# Editing a nanobody against an Alteromonas DUF3224 protein

The starting design is a 121-residue nanobody that sets all three of its CDR loops against the strands and loops of its target, a DUF3224 domain-containing protein from Alteromonas. All structures and binding outcomes here are computed, not measured.

Target sequence: MKKIVGEFDVELNPVEPTFMADDDNTVNRMTISKTYKGELSASGKGEMLSVVTPVQGSAGYVAMEIIKGSVEGKTGAFVVQHSGIMGPSGEALNIPIIPNSGSGELSGIVGSMQIKVNNGKHYYELEYGLQEPD

Starting design: QVQLVESGGGLVQAGGSLRLSCAASGFTVSDSNPAWYRQAPGKEREWVAAIHRIFGVTRYADSVKGRFTISRDNAKNTVYLQMNSLKPEDTAVYYCNVLHLDENGKTHEYWGQGTQVTVSA

The predicted pose of the binder on its target:
Amino acid sequence: MKKIVGEFDVELNPVEPTFMADDDNTVNRMTISKTYKGELSASGKGEMLSVVTPVQGSAGYVAMEIIKGSVEGKTGAFVVQHSGIMGPSGEALNIPIIPNSGSGELSGIVGSMQIKVNNGKHYYELEYGLQEPD
Amino acid sequence: QVQLVESGGGLVQAGGSLRLSCAASGFTVSDSNPAWYRQAPGKEREWVAAIHRIFGVTRYADSVKGRFTISRDNAKNTVYLQMNSLKPEDTAVYYCNVLHLDENGKTHEYWGQGTQVTVSA
């Protein structure tokens, strides 16, 4: 397993959700558009579904994101699944690569991503490997 | 040094407007979930408004819905509360609050010193 780090830009745009909560929770649906820079040089496209609760900072979300481009010079695409729980004390995000979602030179890619924020900038850490027969 | 400094309070007649500002230093507002609280004399501090840092959802206490608007300006590292159609019951010390997310996914709570808003009949 190799670990690469870099920056990314992200644009989230709201779309109308297909359902609403009956209480003080707020359902949101957004499109994801990302530009990954560095050793992961790729575009990300996806959607997220979230609920923001009445408690400050408290929310949860799920998303699917297709990443297309290159990983350390190998060209292809793969898919990550997001789940995130956010609360007043912090956040826990889980962003695995969906097994068997790799294509091109990224066929057999496995691993996971971490996202960090610092000084208003977004950073990724991608831990990955390429699985082969044998 | 982390600081939150509120400004923009004062004396205003009922029906008037004020805009409160909360300037942050020592951390980035865009990494934070900001809120406003208020405390009237003899009462407990109560939540007024909040923004979620990722989803941009704003929420308001029922008593201020339609009259108050929370916003942020990430370039100025500042949070705002626009207060319109003020009523005497809005008289309170208003506090800026943030839940700041660090790079390890943990949050830290910071409070300002407060700014007095007085609404006369």

Numbering is sequential along each chain, with no antibody scheme applied. The binder's CDR2 lays Phe55 on a largely hydrophobic patch of strands and pairs Arg53 with target Glu91. CDR1 reaches target Val117, Asn119 and Gly120, while CDR3 runs alongside target Pro88 to Glu91. Target Gln56 sits among binder Asn33, Ala35, Tyr37, Asn97 and Leu99.

Each variant is made from, and compared with, the best design so far, called the reference.

## 1. V57T

Binder Val57, in CDR2, rests against target Thr26 and Val52. Does V57T improve the predicted affinity?

Prediction: Yes, affinity improves, and this variant becomes the reference. Thr57 keeps that packing and adds a hydrogen bond to target Asn28. Threonine has nearly the shape of valine, so it probably gains a polar partner without spoiling the fit.

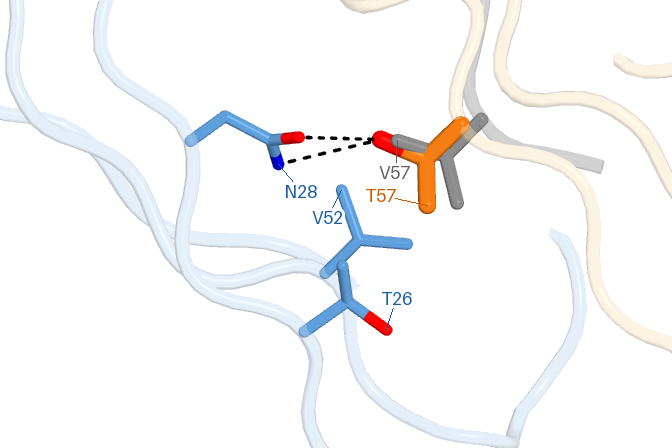
V57T beside target Thr26, Asn28 and Val52, with the old side chain gray, the new one orange and target residues blue. In every panel, a dashed line is a polar contact in that particular model; the text counts only contacts that most of the models share.

## 2. P34A, V98I, L101F and T107S

Binder Pro34 and Val98 only graze target Gln56. In CDR3, Leu101 lies against target Glu91 and Val117, and Thr107 packs and hydrogen-bonds with target Pro88 and Ser89. Do P34A, V98I, L101F and T107S weaken or strengthen the modelled grip?

Prediction: They weaken it greatly, and the reference stays. Phe101 meets target Gly90 instead of leucine's partners. Binder Ser107 and Gly105 lose their backbone pairing with target Ser89 and Glu91, and binder Tyr37 loses its bond to target Gln56. CDR3 appears to slip, though no single edit can be blamed.

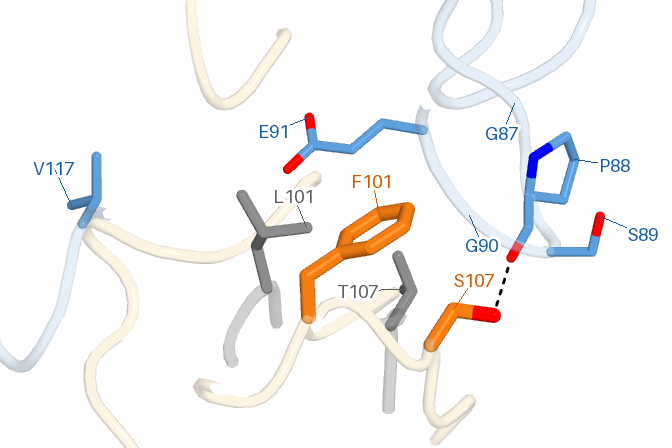
T107S and L101F with target Gly87 to Glu91 and Val117.

## 3. N33D

Binder Asn33, in CDR1, touches target Gly57 and hydrogen-bonds through its backbone to target Gln56. With N33D, is the binder expected to become less sticky?

Prediction: No, it is about equally sticky, and the edit is not kept. Asp33 makes the same contacts, presumably because it is similar in size and a backbone bond does not need the side-chain amide.

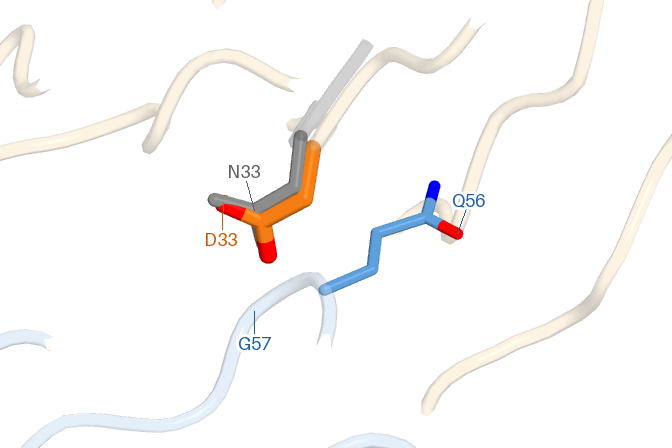
N33D next to target Gln56 and Gly57.

## 4. R53S

Binder Arg53, in CDR2, forms a salt bridge with target Glu91. Does R53S improve the computed affinity?

Prediction: No, affinity drops sharply, so Arg53 stays. Short, uncharged Ser53 finds no steady partner, and CDR3 also loses its backbone pairing with target Ser89 and Glu91. The salt bridge may help hold this target strand against CDR3.

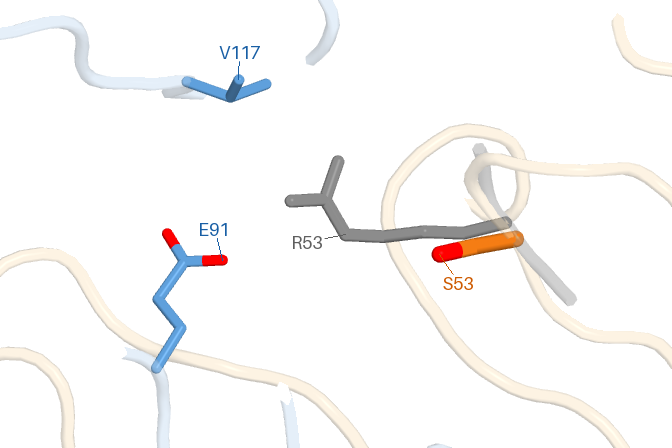
R53S with target Glu91 and Val117.

## 5. H52F

Binder His52, in CDR2, sits against target Val52, Gly57 and Ala59 and hydrogen-bonds to that glycine's backbone. Does H52F weaken or strengthen the predicted grip?

Prediction: It weakens it, and His52 stays. Phe52 keeps the packing and reaches target Met86, but its ring cannot make the hydrogen bond. Binder Phe55 also loses touch with target Ala59, so the cost could come from the missing bond, a disturbed neighbour or both.

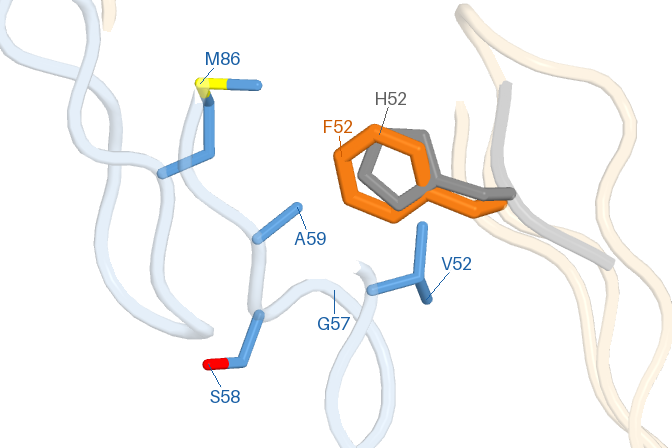
H52F among target Val52, Gly57, Ser58, Ala59 and Met86.

## 6. D31S

Binder Asp31, in CDR1, leans on target Val117 and hydrogen-bonds to the backbone of target Asn119 and Gly120. Does D31S make the modelled binder less sticky?

Prediction: Yes, far less sticky, and Asp31 stays. Ser31 merely brushes target Val117 and Gly120. A carboxylate is well suited to accepting bonds from a loop's backbone amides, and serine is probably too short to take its place.

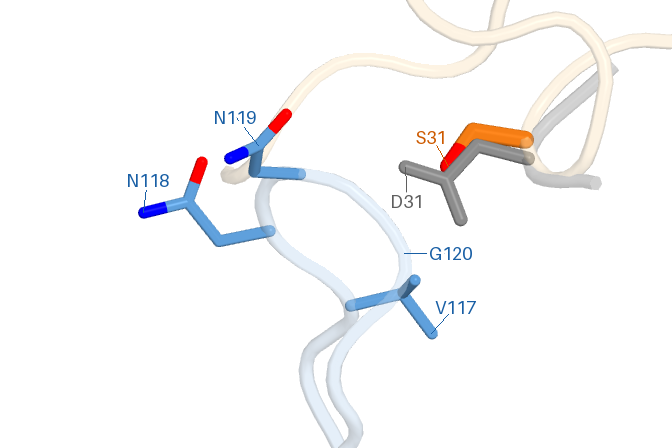
D31S beside target Val117 to Gly120.

## 7. T57F

Binder Thr57 contacts target Thr26 and Val52 and hydrogen-bonds to target Asn28. Is T57F predicted to improve affinity?

Prediction: No, affinity falls steeply, and Thr57 stays. Phe57 gives up threonine's packing and hydrogen bond, lying instead against target Asn28 and Met30. The ring seems too bulky for the spot that valine and threonine both occupy.

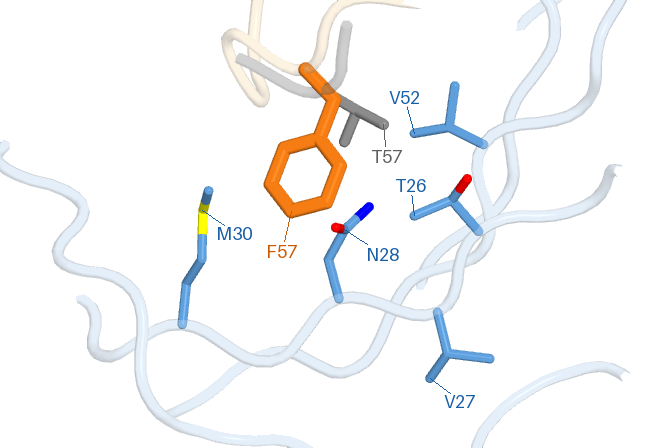
T57F with target Thr26, Asn28, Met30 and Val52.

## 8. N33S, P34A, F55M and T57V

Binder Phe55 covers target Met30, Met48, Ser50, Val52, Ala59, Tyr61 and Met86. Binder Thr57 bonds to target Asn28, while binder Asn33 bonds to target Gln56, which Pro34 only skims. Do N33S, P34A, F55M and T57V loosen or tighten the computed grip?

Prediction: They loosen it greatly, and none is kept. The binder cannot be placed reliably, so there are no contacts to explain the result. T57V undoes an earlier gain, and methionine may cover the patch less well than a ring, but the effects cannot be separated.

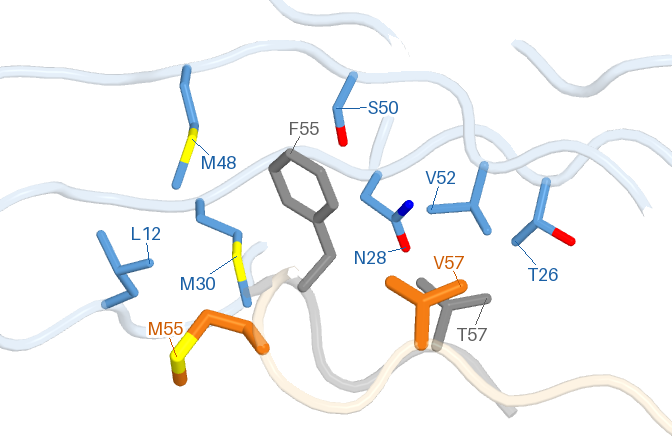
F55M and T57V laid onto the earlier design's pose, with target Thr26, Asn28, Met30, Met48, Ser50 and Val52.

## 9. E103W

Binder Glu103, in CDR3, touches and hydrogen-bonds to target Asn118. With E103W, is the binder predicted to become less sticky?

Prediction: No, it becomes stickier, and the reference now carries V57T and E103W. Trp103 spreads over target Lys116, Asn118 and Tyr123, and its backbone hydrogen-bonds to that lysine. The broad indole probably helps by covering nonpolar surface on the tyrosine ring and the lysine's carbon chain.

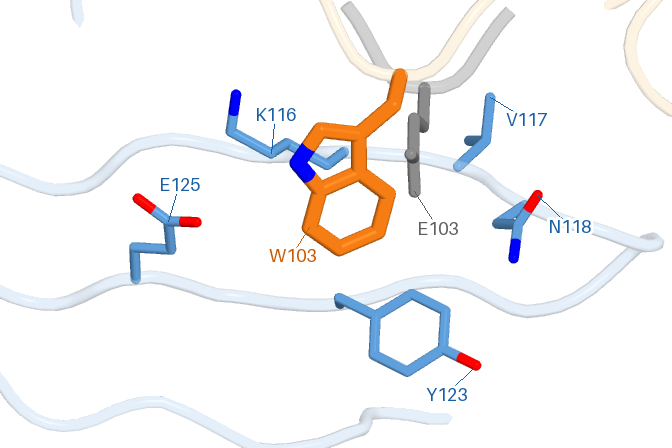
E103W with target Lys116, Asn118, Tyr123 and Glu125.

## 10. N33D, T57V, W103E and T107Y

Binder Asn33 and Thr57 bond to target Gln56 and Asn28, respectively. Binder Trp103 covers target Lys116, Asn118 and Tyr123, and binder Thr107 bonds to the backbone of target Pro88 and Ser89. Do N33D, T57V, W103E and T107Y improve the modelled affinity?

Prediction: No, affinity drops a long way, and the reference stands. Val57 loses its hydrogen bond, and Glu103 reaches only target Asn118. Tyr107 lies on target Gly87, Pro88 and Gly90 without threonine's bonds, and binder Tyr37 no longer bonds to target Gln56. Since two edits reverse earlier gains, the loss cannot be pinned on Tyr107.

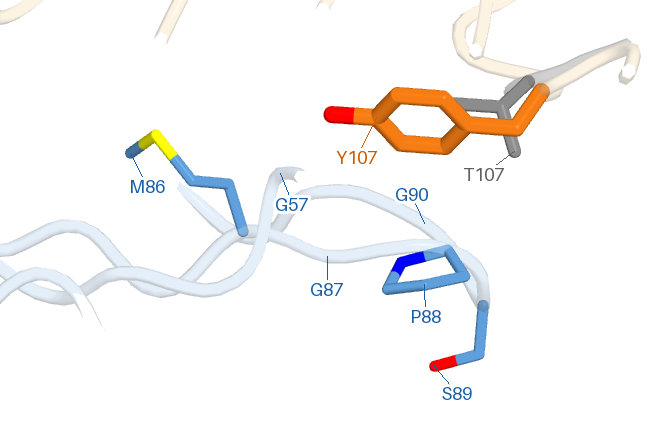
T107Y near target Gly57 and Met86 to Gly90.

## 11. N33D, I54F, W103E and T107F

Binder Ile54, in CDR2, makes only glancing contact with target Leu12, Met86 and Glu91. Binder Asn33, Trp103 and Thr107 hold the target around Gln56, Lys116 and Ser89, respectively. Do N33D, I54F, W103E and T107F weaken or strengthen the expected grip?

Prediction: They weaken it severely, and none is carried forward. Phe54 gains packing against target Tyr61 and Met86, but Glu103 hardly reaches target Asn118, and Phe107 meets target Gly87 and Pro88 with no hydrogen bonds. Target Gln56 keeps its bond to binder Asp33 but loses binder Ala35 and Tyr37. Together, these losses probably outweigh the new packing.

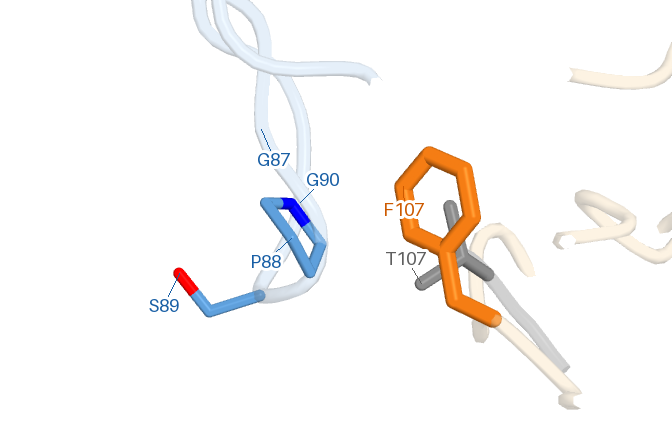
T107F beside target Gly87 to Gly90.

## 12. S30P, D31E, T57K and N97E

Binder Ser30 grazes target Gly120, and binder Asp31 bonds to the same loop. Binder Thr57 and Asn97 bond to target Asn28 and Gln56, respectively. Do S30P, D31E, T57K and N97E make the modelled binder less sticky?

Prediction: Yes, much less sticky, and the reference is unchanged. No trustworthy pose emerges, so the cause is uncertain. Longer side chains may overshoot their hydrogen-bond partners, and proline may constrain CDR1.

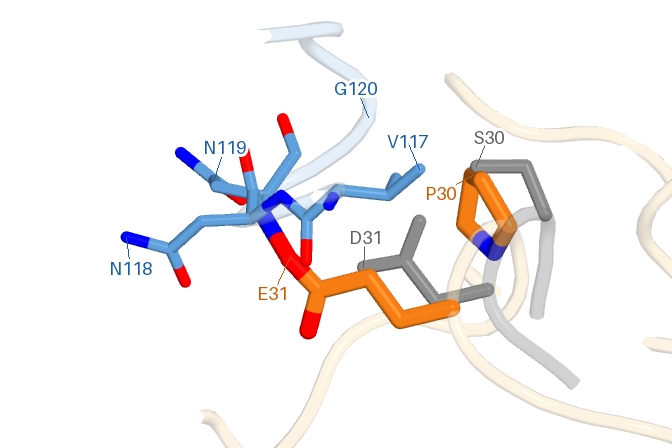
D31E and S30P with target Val117 to Gly120.

## 13. V98Q

Binder Val98, in CDR3, scarcely meets target Gln56. Does V98Q improve the predicted affinity?

Prediction: No, affinity is about steady, and Val98 stays. Gln98 has no lasting contact with the target, suggesting that this side chain contributes little to the interface.

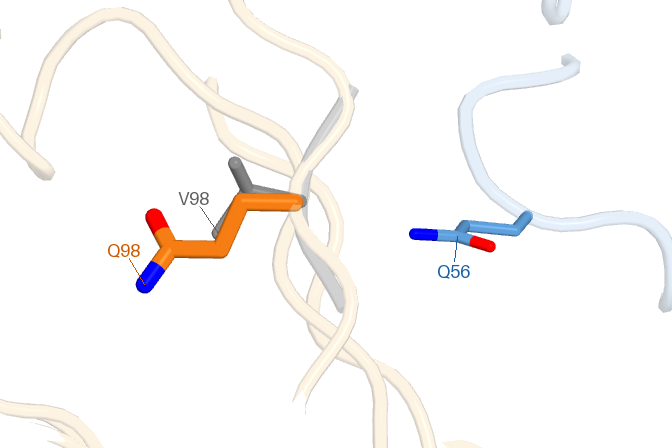
V98Q with target Gln56.

## 14. D31Q, W103D, G105T and K106S

Binder Asp31 bonds to target Asn119 and Gly120, and binder Trp103 covers target Lys116, Asn118 and Tyr123. Binder Gly105 pairs backbones with target Glu91, while its neighbour Lys106 skims target Ser89 and Gly90. Do D31Q, W103D, G105T and K106S weaken or strengthen the computed grip?

Prediction: They weaken it greatly, and the reference stays. Gln31 still bonds to the target backbone, now at Val117 and Asn119, but Asp103 has no steady contact, and Thr105 and Ser106 only brush the surface. Backbone pairing with target Ser89 and Glu91 is lost. A loosened CDR3 is a plausible cause, though no edit is isolated.

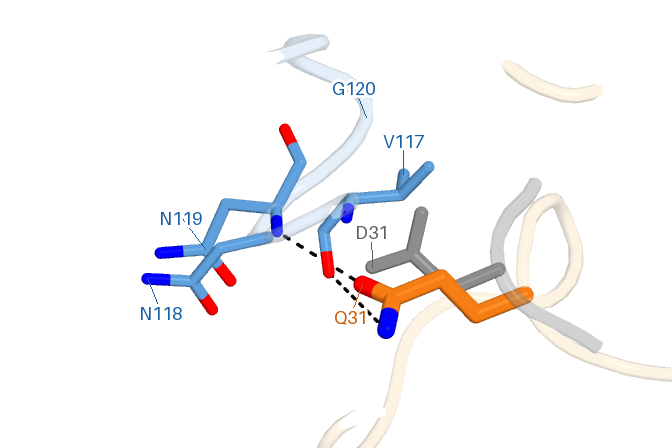
D31Q beside target Val117 to Gly120.

## 15. F55W, T57N, R59S and G105R

Binder Phe55 covers the methionine-rich patch, and binder Thr57 bonds to target Asn28. Binder Arg59 bonds to target Asp24 and Thr26, and binder Gly105 pairs backbones with target Glu91. With F55W, T57N, R59S and G105R, is the binder expected to become less sticky?

Prediction: No, it becomes stickier, and this variant is the new reference. Trp55 keeps the whole patch, reaches target Asn28 and hydrogen-bonds to target Ser50. Asn57 preserves threonine's contacts. Ser59 bonds to the backbone of target Pro54, while target Asp24 gains a salt bridge with binder framework residue Lys65. Arg105 keeps the backbone pairing and adds a salt bridge to target Glu91, packing against target Leu93 and a bond to the backbone of target Ile115.

These additions apparently outweigh the hydrogen bonds lost by binder His52 and Trp103, but the credit belongs to the edits as a group.

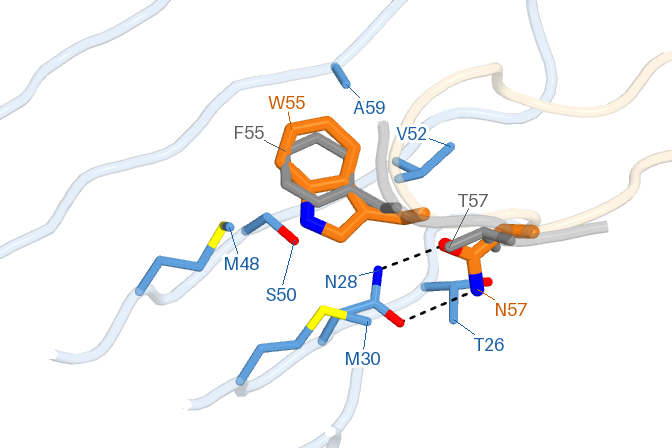
F55W and T57N with target Thr26, Asn28, Met30, Met48, Ser50, Val52 and Ala59.

## 16. T28Q, N33G, W55D and L99D

Binder Thr28 touches target Asn119, and binder Asn33 meets target Gln56 and Gly57. Binder Trp55 covers the hydrophobic patch, and binder Leu99 rests on target Gln56 and Pro88. Do T28Q, N33G, W55D and L99D improve the computed affinity?

Prediction: No, affinity drops heavily, and none is kept. Without a dependable pose, new contacts cannot be read. Placing charged aspartates where nonpolar side chains packed is a likely cost, although the other edits may contribute.

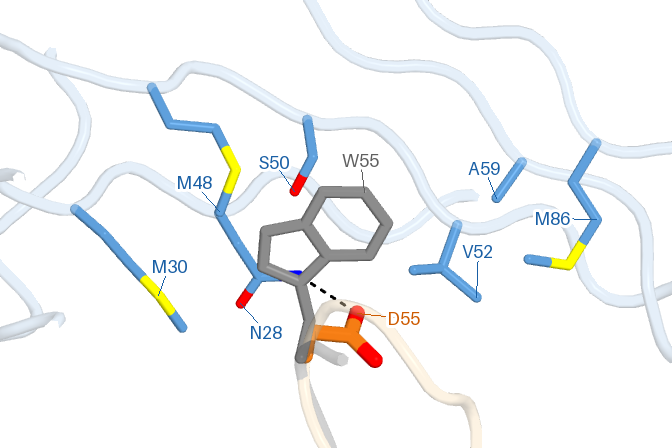
W55D with target Asn28, Met30, Met48, Ser50, Val52, Ala59 and Met86.

## The final design

The best design overall is variant 15, which is predicted to bind far better than the start and has a confidently modelled interface. It differs from the start by F55W, V57N, R59S, E103W and G105R.

Final sequence: QVQLVESGGGLVQAGGSLRLSCAASGFTVSDSNPAWYRQAPGKEREWVAAIHRIWGNTSYADSVKGRFTISRDNAKNTVYLQMNSLKPEDTAVYYCNVLHLDWNRKTHEYWGQGTQVTVSA

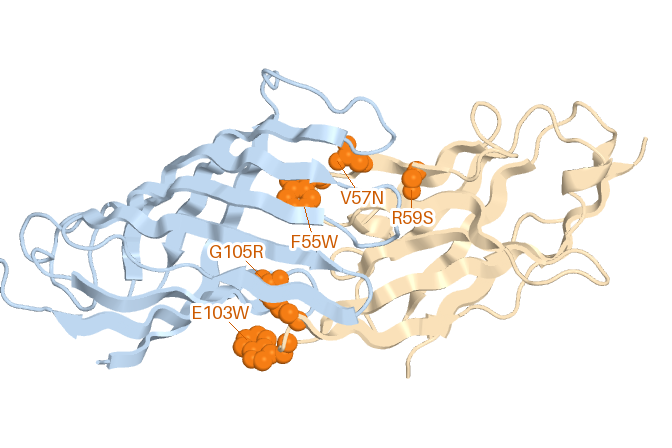
The whole final complex, with the target pale blue, the binder pale orange and side chains that differ from the start as orange spheres.

## What this target wants from a binder

The predictions favor large aromatic side chains at binder position 55, over the target's methionine-rich patch, and at 103, where tryptophan covers target Lys116 and Tyr123. They also favor well-matched polar groups on the binder: Asp31 for the target's Asn119 loop, Arg53 for target Glu91, histidine over phenylalanine at 52, and a compact threonine or asparagine at 57 for target Asn28.

The better-ranked designs keep binder positions 105 and 107 paired with the backbone of target Glu91 and Ser89, and keep binder Tyr37 and Asn97 bonded to target Gln56. Binder Trp55, Ser59 and Arg105 are supported only as a set with Asn57. Binder Thr107 looks worth keeping, though it is only ever replaced alongside other edits.

The predictions disfavor serine at binder position 31 or 53 and a bulky ring at 57. Less certainly, they disfavor acidic side chains at the aromatic sites, and new rings that gain packing at the expense of hydrogen bonds to the target's backbone.